# Designing an antibody against thymidylate synthase

This site on thymidylate synthase from Cytophagales mixes nonpolar side chains with aspartates and glutamates. Covering a nonpolar surface is generally favorable, but taking water away from a charge is costly, and a binder here has to manage both.

Target sequence: MSTKYKLSDQQVSTSFSEESVILNHTKGTYYNLNEVGTLIWNVLQKQEADAPFLAEKVAEEYDVSAHECLPDIQSVLDDLVNEQLVEKIQ

Starting antibody Fv: VH: QVQLVQSGAEVKKPGASVKVSCKAFGYTLNIYYIHWVRQAPGQGLEWVGWIDFYSGNTKYAQKFQGRVTMTRDTSISTAYMELSRLRSDDTAVYYCAREPLLSLFPKLLVWGQGTMVTVSS VL: DIQMTQSPSSVSASVGDRVTIACRASQDISYNLNWYQQRPGKAPQLLIYAASRLESGVPSRFSGSGSGTDFTLTINSLQPEDFATYYCQQNFGSSWTFGGGTKLEIK

Computed backbone of the complex, before any changes:
Amino acid sequence: MSTKYKLSDQQVSTSFSEESVILNHTKGTYYNLNEVGTLIWNVLQKQEADAPFLAEKVAEEYDVSAHECLPDIQSVLDDLVNEQLVEKIQ
Amino acid sequence: QVQLVQSGAEVKKPGASVKVSCKAFGYTLNIYYIHWVRQAPGQGLEWVGWIDFYSGNTKYAQKFQGRVTMTRDTSISTAYMELSRLRSDDTAVYYCAREPLLSLFPKLLVWGQGTMVTVSS
Amino acid sequence: DIQMTQSPSSVSASVGDRVTIACRASQDISYNLNWYQQRPGKAPQLLIYAASRLESGVPSRFSGSGSGTDFTLTINSLQPEDFATYYCQQNFGSSWTFGGGTKLEIK
Repeated sequence: MSTKYKLSDQQVSTSFSEESVILNHTKGTYYNLNEVGTLIWNVLQKQEADAPFLAEKVAEEYDVSAHECLPDIQSVLDDLVNEQLVEKIQ
Repeated sequence: QVQLVQSGAEVKKPGASVKVSCKAFGYTLNIYYIHWVRQAPGQGLEWVGWIDFYSGNTKYAQKFQGRVTMTRDTSISTAYMELSRLRSDDTAVYYCAREPLLSLFPKLLVWGQGTMVTVSS
Repeated sequence: DIQMTQSPSSVSASVGDRVTIACRASQDISYNLNWYQQRPGKAPQLLIYAASRLESGVPSRFSGSGSGTDFTLTINSLQPEDFATYYCQQNFGSSWTFGGGTKLEIK
């Protein structure tokens, strides 16, 4: 029973190469995502996802264990929710 | 526990090159940048650049373009910074520092102990 | 490159004092500012990231505030171990830059 996440309505974003720039247009703040953050963001642009699903996507791209990166993925998601760029789906 | 251990102090003459190593312990994922930051005696911190430990891609501060080369050896978890055509004002402590990429906010969380490079005639 | 200007360059204070250190960016960097502490003879250590977020294990007497171009590091109830040099650092641009540092001396 994993919490799912989706993009917030309070942002607009564009991607360039391996990076994404996000504007929280409610707060007027800018965010530069690195290539890992961009990978996560691109998944969420296409579908709702939980932390295990995102960990699998990162593991596939970087040839690492999904379970080893899961805590860090959860931390990234927590930060994205706190910045109002992503929302939990209850 | 994550650690970065750097190679020992170096004394070089002007015009020479130096290669400093930075070995990582205690973290198995290769999803990070290694940054190099230097500090001349009694001075502040100066960013030199980074290397992506997974891909080997690099970014250098404009000041060092053409004189710095950063590499890594994934088999021994070690990053390297080579600075060429040394001048006396390259005398500094050179730090490596790790930026985890599984993080929303960039930050230099773990630092090596520093390597003193002295350039004198 | 984005220039970071710190003030003051040094400050002398007593244990228990409240100290503030300012950092100004040459352009809007939003929240993309970190603070580091460097004790004499040691490597820097991260205190604050994203302008105001306290790194795990850092005492709550440290706080950061600001956004855009003007940022502040505050130390409430200064302790003897806080004798160090403090650096701000922007990570908004593709090239990172540090402020010139603020040396905090304990009376």

Every structure and outcome here is computed by a model, not measured in an assay. H: and L: mark the antibody's heavy and light chains, each numbered sequentially, and unprefixed residues belong to the target. Each trial is compared with the parent, the best design so far.

## Trial 1

What does L:asparagine 32 to phenylalanine do to the interaction? It tightens the predicted interaction and is carried forward. In CDR-L1, L:Asn32 only grazes Tyr30, whereas the phenylalanine rests against Tyr31 and Asn32. Fuller contact with this strand seems to outweigh a lost hydrogen bond between H:Tyr33 and Glu35.

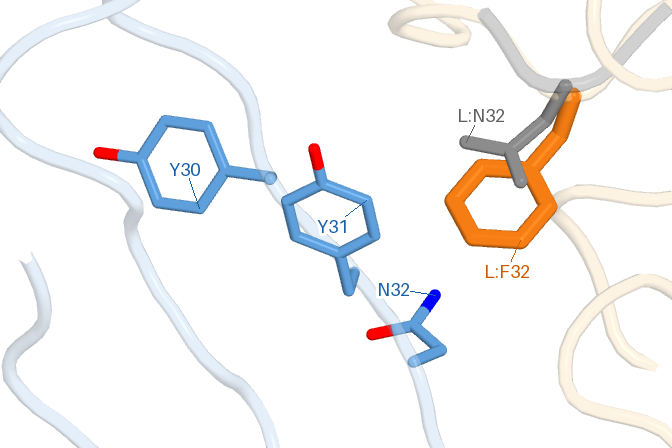
L:asparagine 32 (gray) to phenylalanine (orange), with target Tyr30, Tyr31 and Asn32 in blue. In every panel, a dashed line is a polar contact in that particular model; the text follows the consensus of the predictions, so the two can differ.

## Trial 2

Consider L:phenylalanine 32 to arginine. Does it raise, lower or preserve binding? It roughly preserves predicted binding, and the parent stays. Hydrogen bonds to Asn32 and the Tyr30 backbone replace the ring's packing, apparently an even trade.

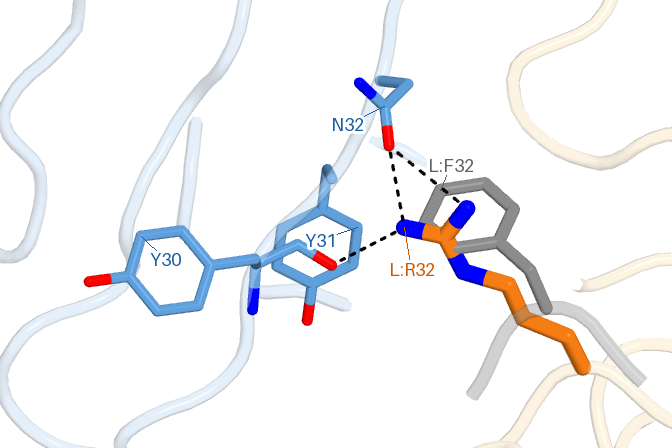
L:phenylalanine 32 to arginine, beside Tyr30, Tyr31 and Asn32.

## Trial 3

Does H:leucine 104 to lysine help or harm binding? It greatly harms predicted binding. In CDR-H3, H:Leu104 lies against Asp79 and Leu80, but the variant cannot be placed reliably. Despite the acid nearby, this spot probably needs nonpolar packing.

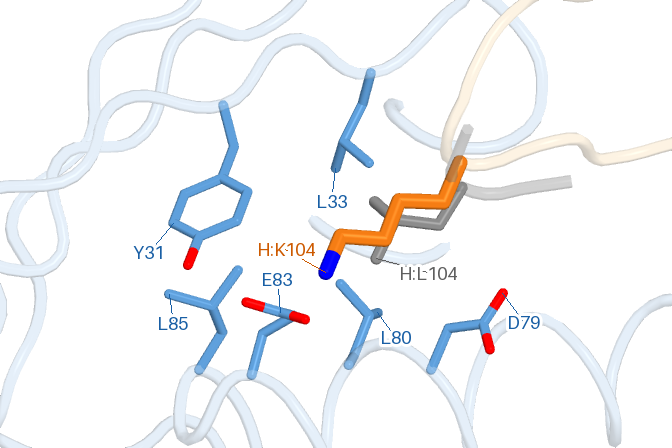
H:leucine 104 to lysine, near Asp79, Leu80 and Glu83.

## Trial 4

What happens with H:leucine 102 to histidine, H:serine 103 to leucine and L:tyrosine 31 to tryptophan? Predicted binding gets much weaker. The pose shifts, and H:His102 gives up the leucine's packing against Val36 and Asp72. L:Trp31 keeps Thr29 but loses Tyr31 and a hydrogen bond to the Tyr30 backbone. H:Leu103 gains packing around Leu33 and Val76, evidently without offsetting the losses. No single mutation can be blamed.

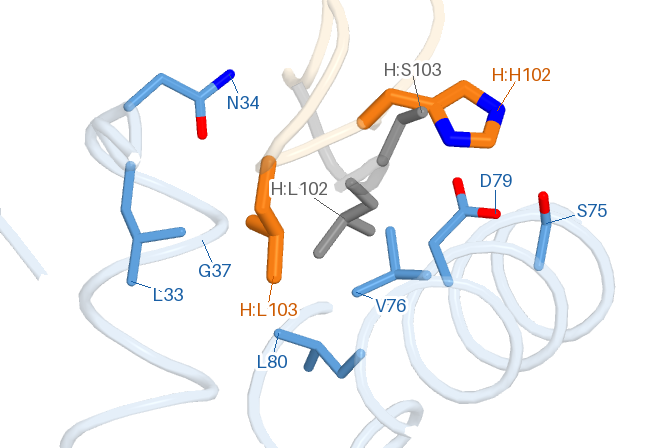
H:serine 103 to leucine and H:leucine 102 to histidine near Leu33, Asn34 and Val76, with the old binder overlaid on the new pose.

## Trial 5

Does H:threonine 28 to asparagine make a better binder? Yes, the model predicts so, and this becomes the parent. This CDR-H1 position trades a hydrogen bond to Glu68 for contact with Val64. H:Leu29 loses packing, but H:Asn30 now hydrogen-bonds to the Tyr62 backbone and H:Tyr32 to Asp72, so the gain may come from the loop resettling.

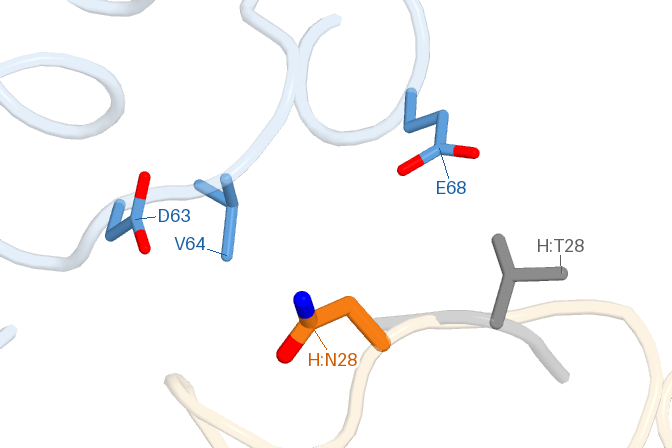
H:threonine 28 to asparagine, beside Asp63, Val64 and Glu68.

## Trial 6

What does H:leucine 101 to phenylalanine do to the interaction? It sharply loosens the modelled interaction. The backbone hydrogen bond to Asn34 and contact with Val36 survive, but packing against Asn34 goes, as does the bond from H:Asn30 to Tyr62. The ring may be too bulky here.

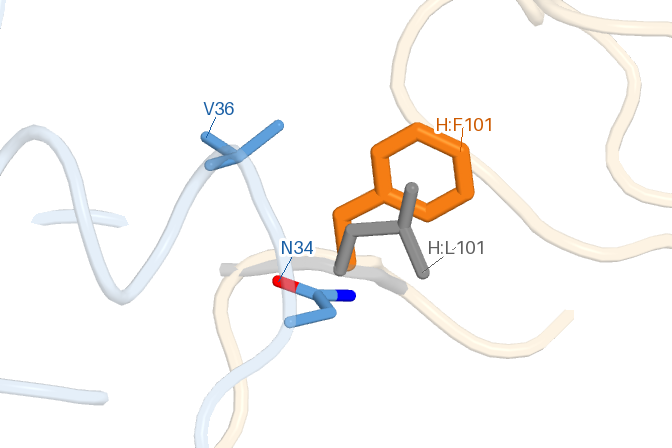
H:leucine 101 to phenylalanine, beside Asn34 and Val36.

## Trial 7

Consider H:tyrosine 27 to asparagine, H:serine 103 to isoleucine and H:phenylalanine 105 to tyrosine. Do they raise, lower or preserve binding? They lower predicted binding steeply. H:Asn27 loses the tyrosine's hydrogen bonds to Asp72 and the Glu68 backbone, while H:Ile103, like the serine, only brushes the target. H:Tyr105 adds a hydrogen bond to Glu83, but the CDR-H1 losses may outweigh it.

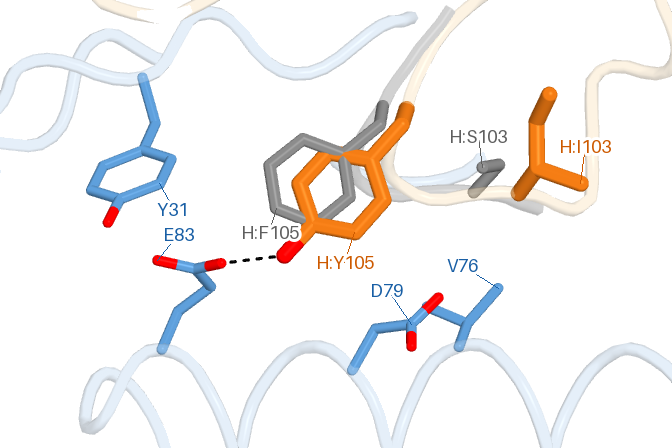
H:phenylalanine 105 to tyrosine and H:serine 103 to isoleucine, near Val76, Asp79 and Glu83.

## Trial 8

Do H:tyrosine 27 to phenylalanine, H:tyrosine 54 to arginine and H:phenylalanine 105 to methionine help or harm? They harm predicted binding. Lacking the hydroxyl, H:Phe27 no longer holds Glu68 or Asp72, and H:Arg54 in CDR-H2 loses a hydrogen bond to the Glu61 backbone. H:Met105 keeps the ring's partners, so the lost bonds are plausible causes, though neither mutation is tested alone.

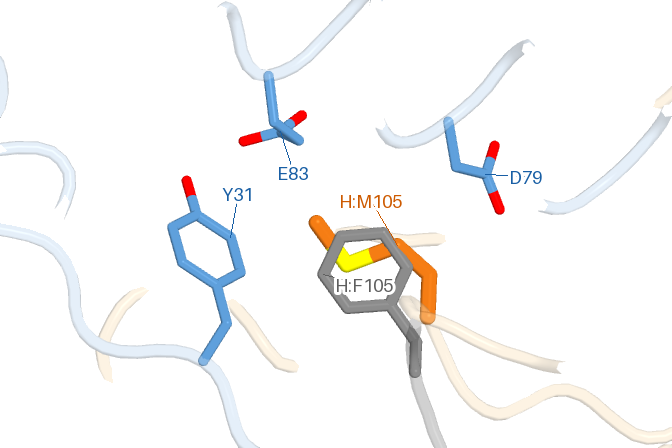
H:phenylalanine 105 to methionine, beside Tyr31, Asp79 and Glu83.

## Trial 9

What happens with H:isoleucine 31 to leucine, H:proline 100 to asparagine and H:serine 103 to lysine? Predicted binding improves, and all three are carried forward. H:Leu31 reaches Val58 in place of Cys69. Where proline and serine made little contact, H:Asn100 hydrogen-bonds to Asp72 and H:Lys103 forms a salt bridge with it. Both suit a carboxylate, although the credit belongs to the set.

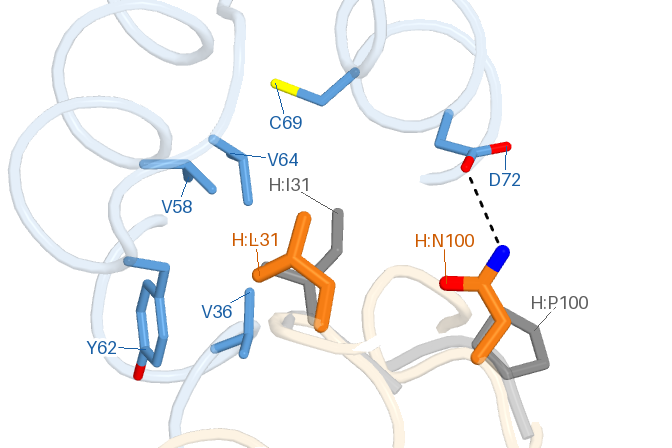
H:isoleucine 31 to leucine and H:proline 100 to asparagine, near Val36, Val58, Tyr62 and Asp72.

## Trial 10

What does H:leucine 102 to valine do to the interaction? It greatly loosens the predicted interaction. Valine still meets Val36, Asp72 and Ile73 and adds Val76, so its own contacts do not explain the drop. The H:Lys103 salt bridge disappears, suggesting that the shorter, beta-branched side chain repositions the loop.

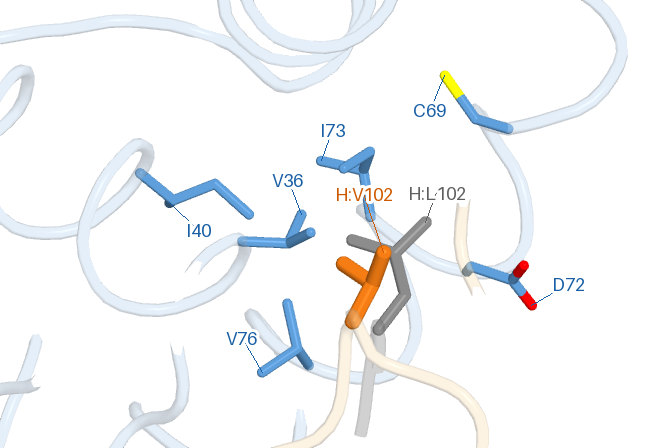
H:leucine 102 to valine, among Val36, Asp72, Ile73 and Val76.

## Trial 11

Consider H:asparagine 28 to threonine. Does it raise, lower or preserve binding? It lowers predicted binding. H:Asn28 only skims Asp63 and Val64, and threonine makes no lasting contact, yet H:Asn30 loses its hold on Tyr62, Asp63 and Val64. As in trial 5, this position seems to act through its neighbors.

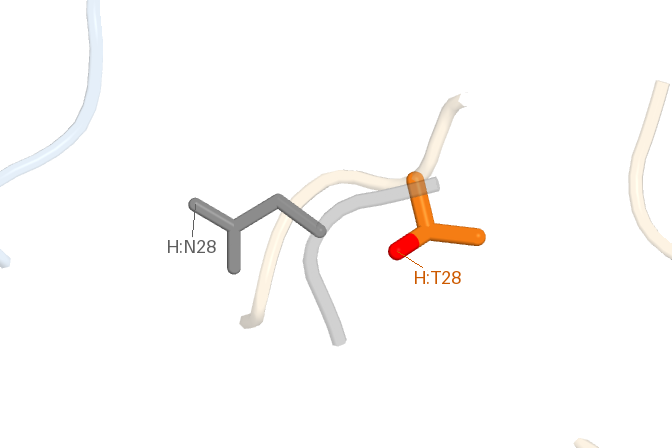
H:asparagine 28 to threonine, with the old binder overlaid on the new pose and no target residue near enough to draw.

## Trial 12

Do H:asparagine 100 to glutamate, H:leucine 102 to histidine and H:lysine 103 to histidine help or harm? They severely harm predicted binding. H:Glu100 and H:His103 lose their predecessors' links to Asp72, and H:His102 leaves Val36 and Ile73 for Ser75. Glutamate may also be repelled by Asp72, but the effects cannot be separated.

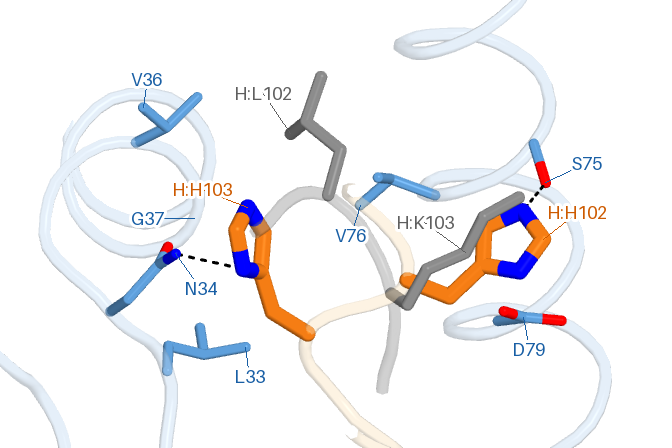
H:leucine 102 and H:lysine 103 to histidine near Leu33, Asn34 and Ser75, with the old binder overlaid on the new pose.

## Trial 13

What happens with L:phenylalanine 92 to tyrosine? Predicted binding is roughly unchanged, and the parent stays. This CDR-L3 ring still lies against Tyr30 but loses its packing and backbone hydrogen bond with Asn32. The aromatic contact may be the part that matters.

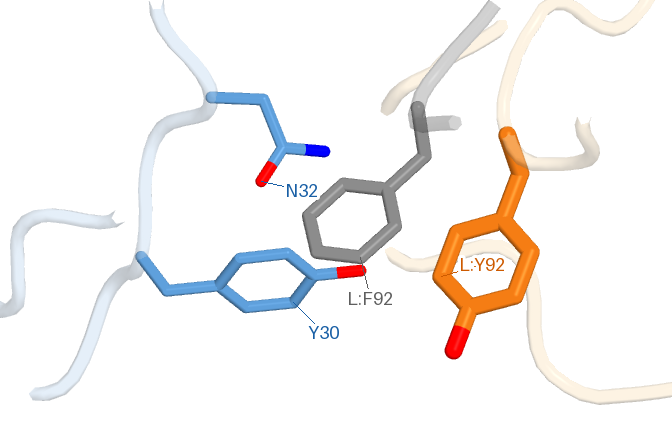
L:phenylalanine 92 to tyrosine, beside Tyr30 and Asn32.

## Trial 14

Do H:leucine 102 to aspartate, H:leucine 104 to tyrosine and L:phenylalanine 32 to isoleucine make a better binder? No, the model predicts a far worse one. All three parent residues pack against the target, while the variant has no dependable pose to interpret. An aspartate beside Val36, Ile73 and acidic Asp72 is one likely liability.

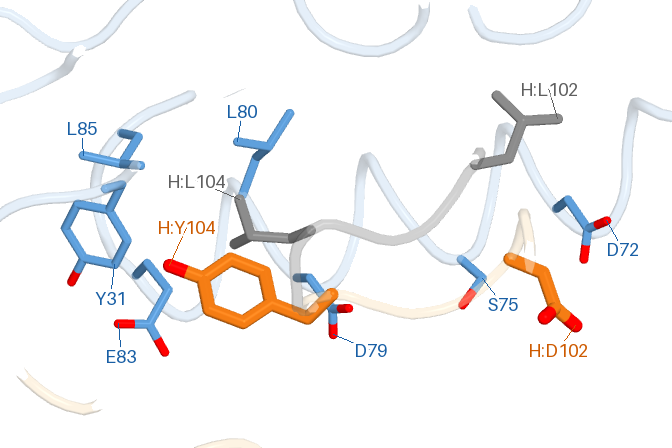
H:leucine 104 to tyrosine and H:leucine 102 to aspartate near Asp72, Asp79 and Leu80, overlaid on the parent's pose.

## Trial 15

What does H:asparagine 30 to tryptophan do to the interaction? It loosens the computed interaction. Contact with Val64 remains, but the hydrogen bonds to the Tyr62 and Asp63 backbone vanish. A small amide apparently suits this stretch of backbone better than a large ring.

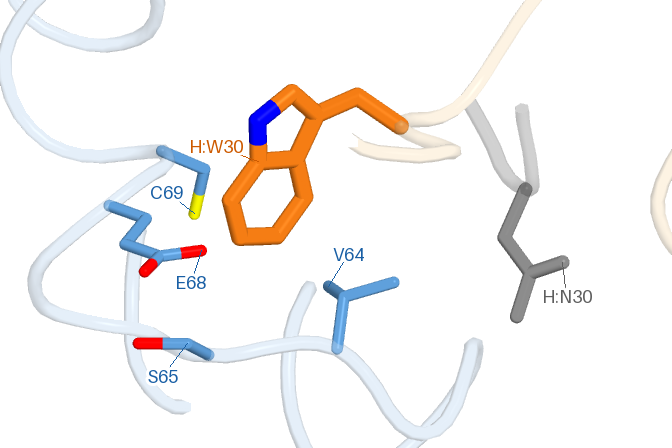
H:asparagine 30 to tryptophan near Val64, Glu68 and Cys69, with the old binder overlaid on the new pose.

## Trial 16

Consider H:asparagine 28 to methionine, H:leucine 104 to asparagine and L:phenylalanine 32 to leucine. Do they raise, lower or preserve binding? They lower predicted binding drastically. The pose is too uncertain to reveal new contacts. Removing H:Leu104 from beside Leu80 would fit trial 3 as a cause, but the other mutations may contribute.

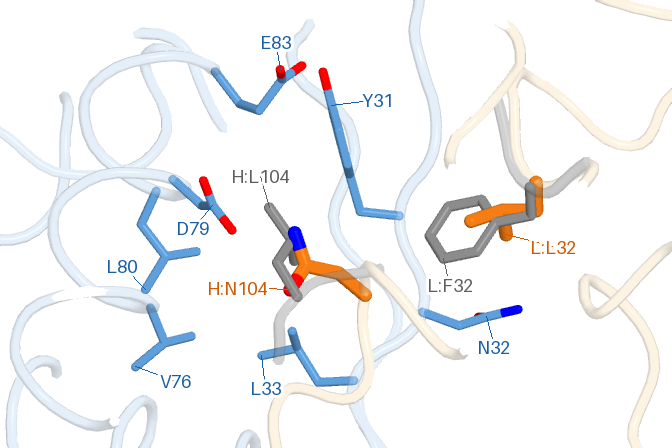
H:leucine 104 to asparagine and L:phenylalanine 32 to leucine near Tyr31, Asp79 and Leu80, overlaid on the parent's pose.

## Trial 17

Does H:leucine 31 to valine help or harm? It harms predicted binding badly. Valine keeps Val36, Tyr62 and Val64 but misses Val58, and H:Asn30, H:Tyr54 and H:Asn100 each lose hydrogen bonding. A shorter side chain probably underfills this patch and unsettles the surrounding loops.

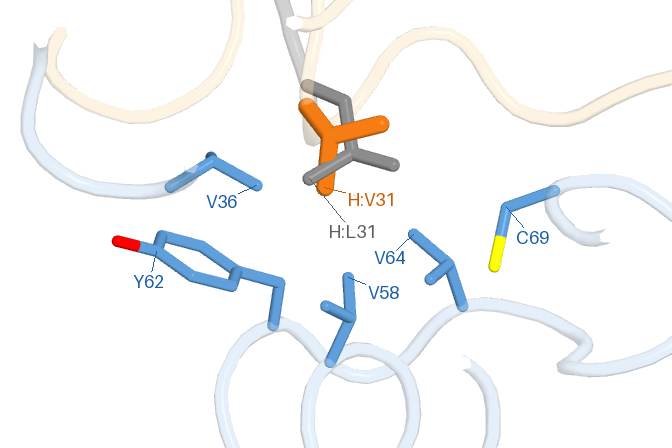
H:leucine 31 to valine, among Val36, Val58, Tyr62 and Val64.

## What this target wants

The best design comes from trial 9 and is predicted to bind far better than the start. It carries L:Phe32, H:Asn28, H:Leu31, H:Asn100 and H:Lys103.

Final sequence: VH: QVQLVQSGAEVKKPGASVKVSCKAFGYNLNLYYIHWVRQAPGQGLEWVGWIDFYSGNTKYAQKFQGRVTMTRDTSISTAYMELSRLRSDDTAVYYCARENLLKLFPKLLVWGQGTMVTVSS VL: DIQMTQSPSSVSASVGDRVTIACRASQDISYFLNWYQQRPGKAPQLLIYAASRLESGVPSRFSGSGSGTDFTLTINSLQPEDFATYYCQQNFGSSWTFGGGTKLEIK

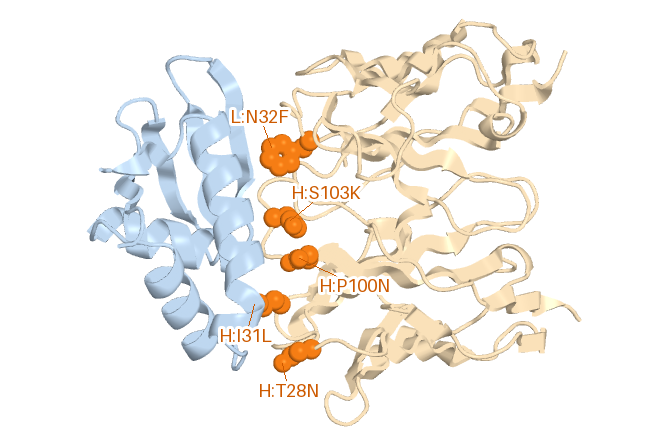
The final complex, with the target pale blue, the binder pale orange and side chains that differ from the start as orange spheres.

The predictions favor leucines on the nonpolar patches: H:Leu31 by Val58, H:Leu101 by Val36, H:Leu102 by Val36 and Ile73, and H:Leu104 by Leu80. Around them they favor polar partners, with H:Asn30 and H:Tyr54 bonding to the backbone from Glu61 to Asp63 and H:Asn28 apparently supporting CDR-H1. H:Asn100 and H:Lys103, introduced together with H:Leu31, engage Asp72, while the untested L:Arg53 pairs with Asp79 and Glu83.

The target strand from Tyr30 to Asn32 appears more tolerant, accepting L:Phe32 or L:Arg32, and L:Phe92 or L:Tyr92. The predictions disfavor shortening H:Leu31 or H:Leu102 to valine, putting large rings in place of H:Asn30 or H:Leu101, and giving up H:Leu104 for a positive charge, even with acids close by.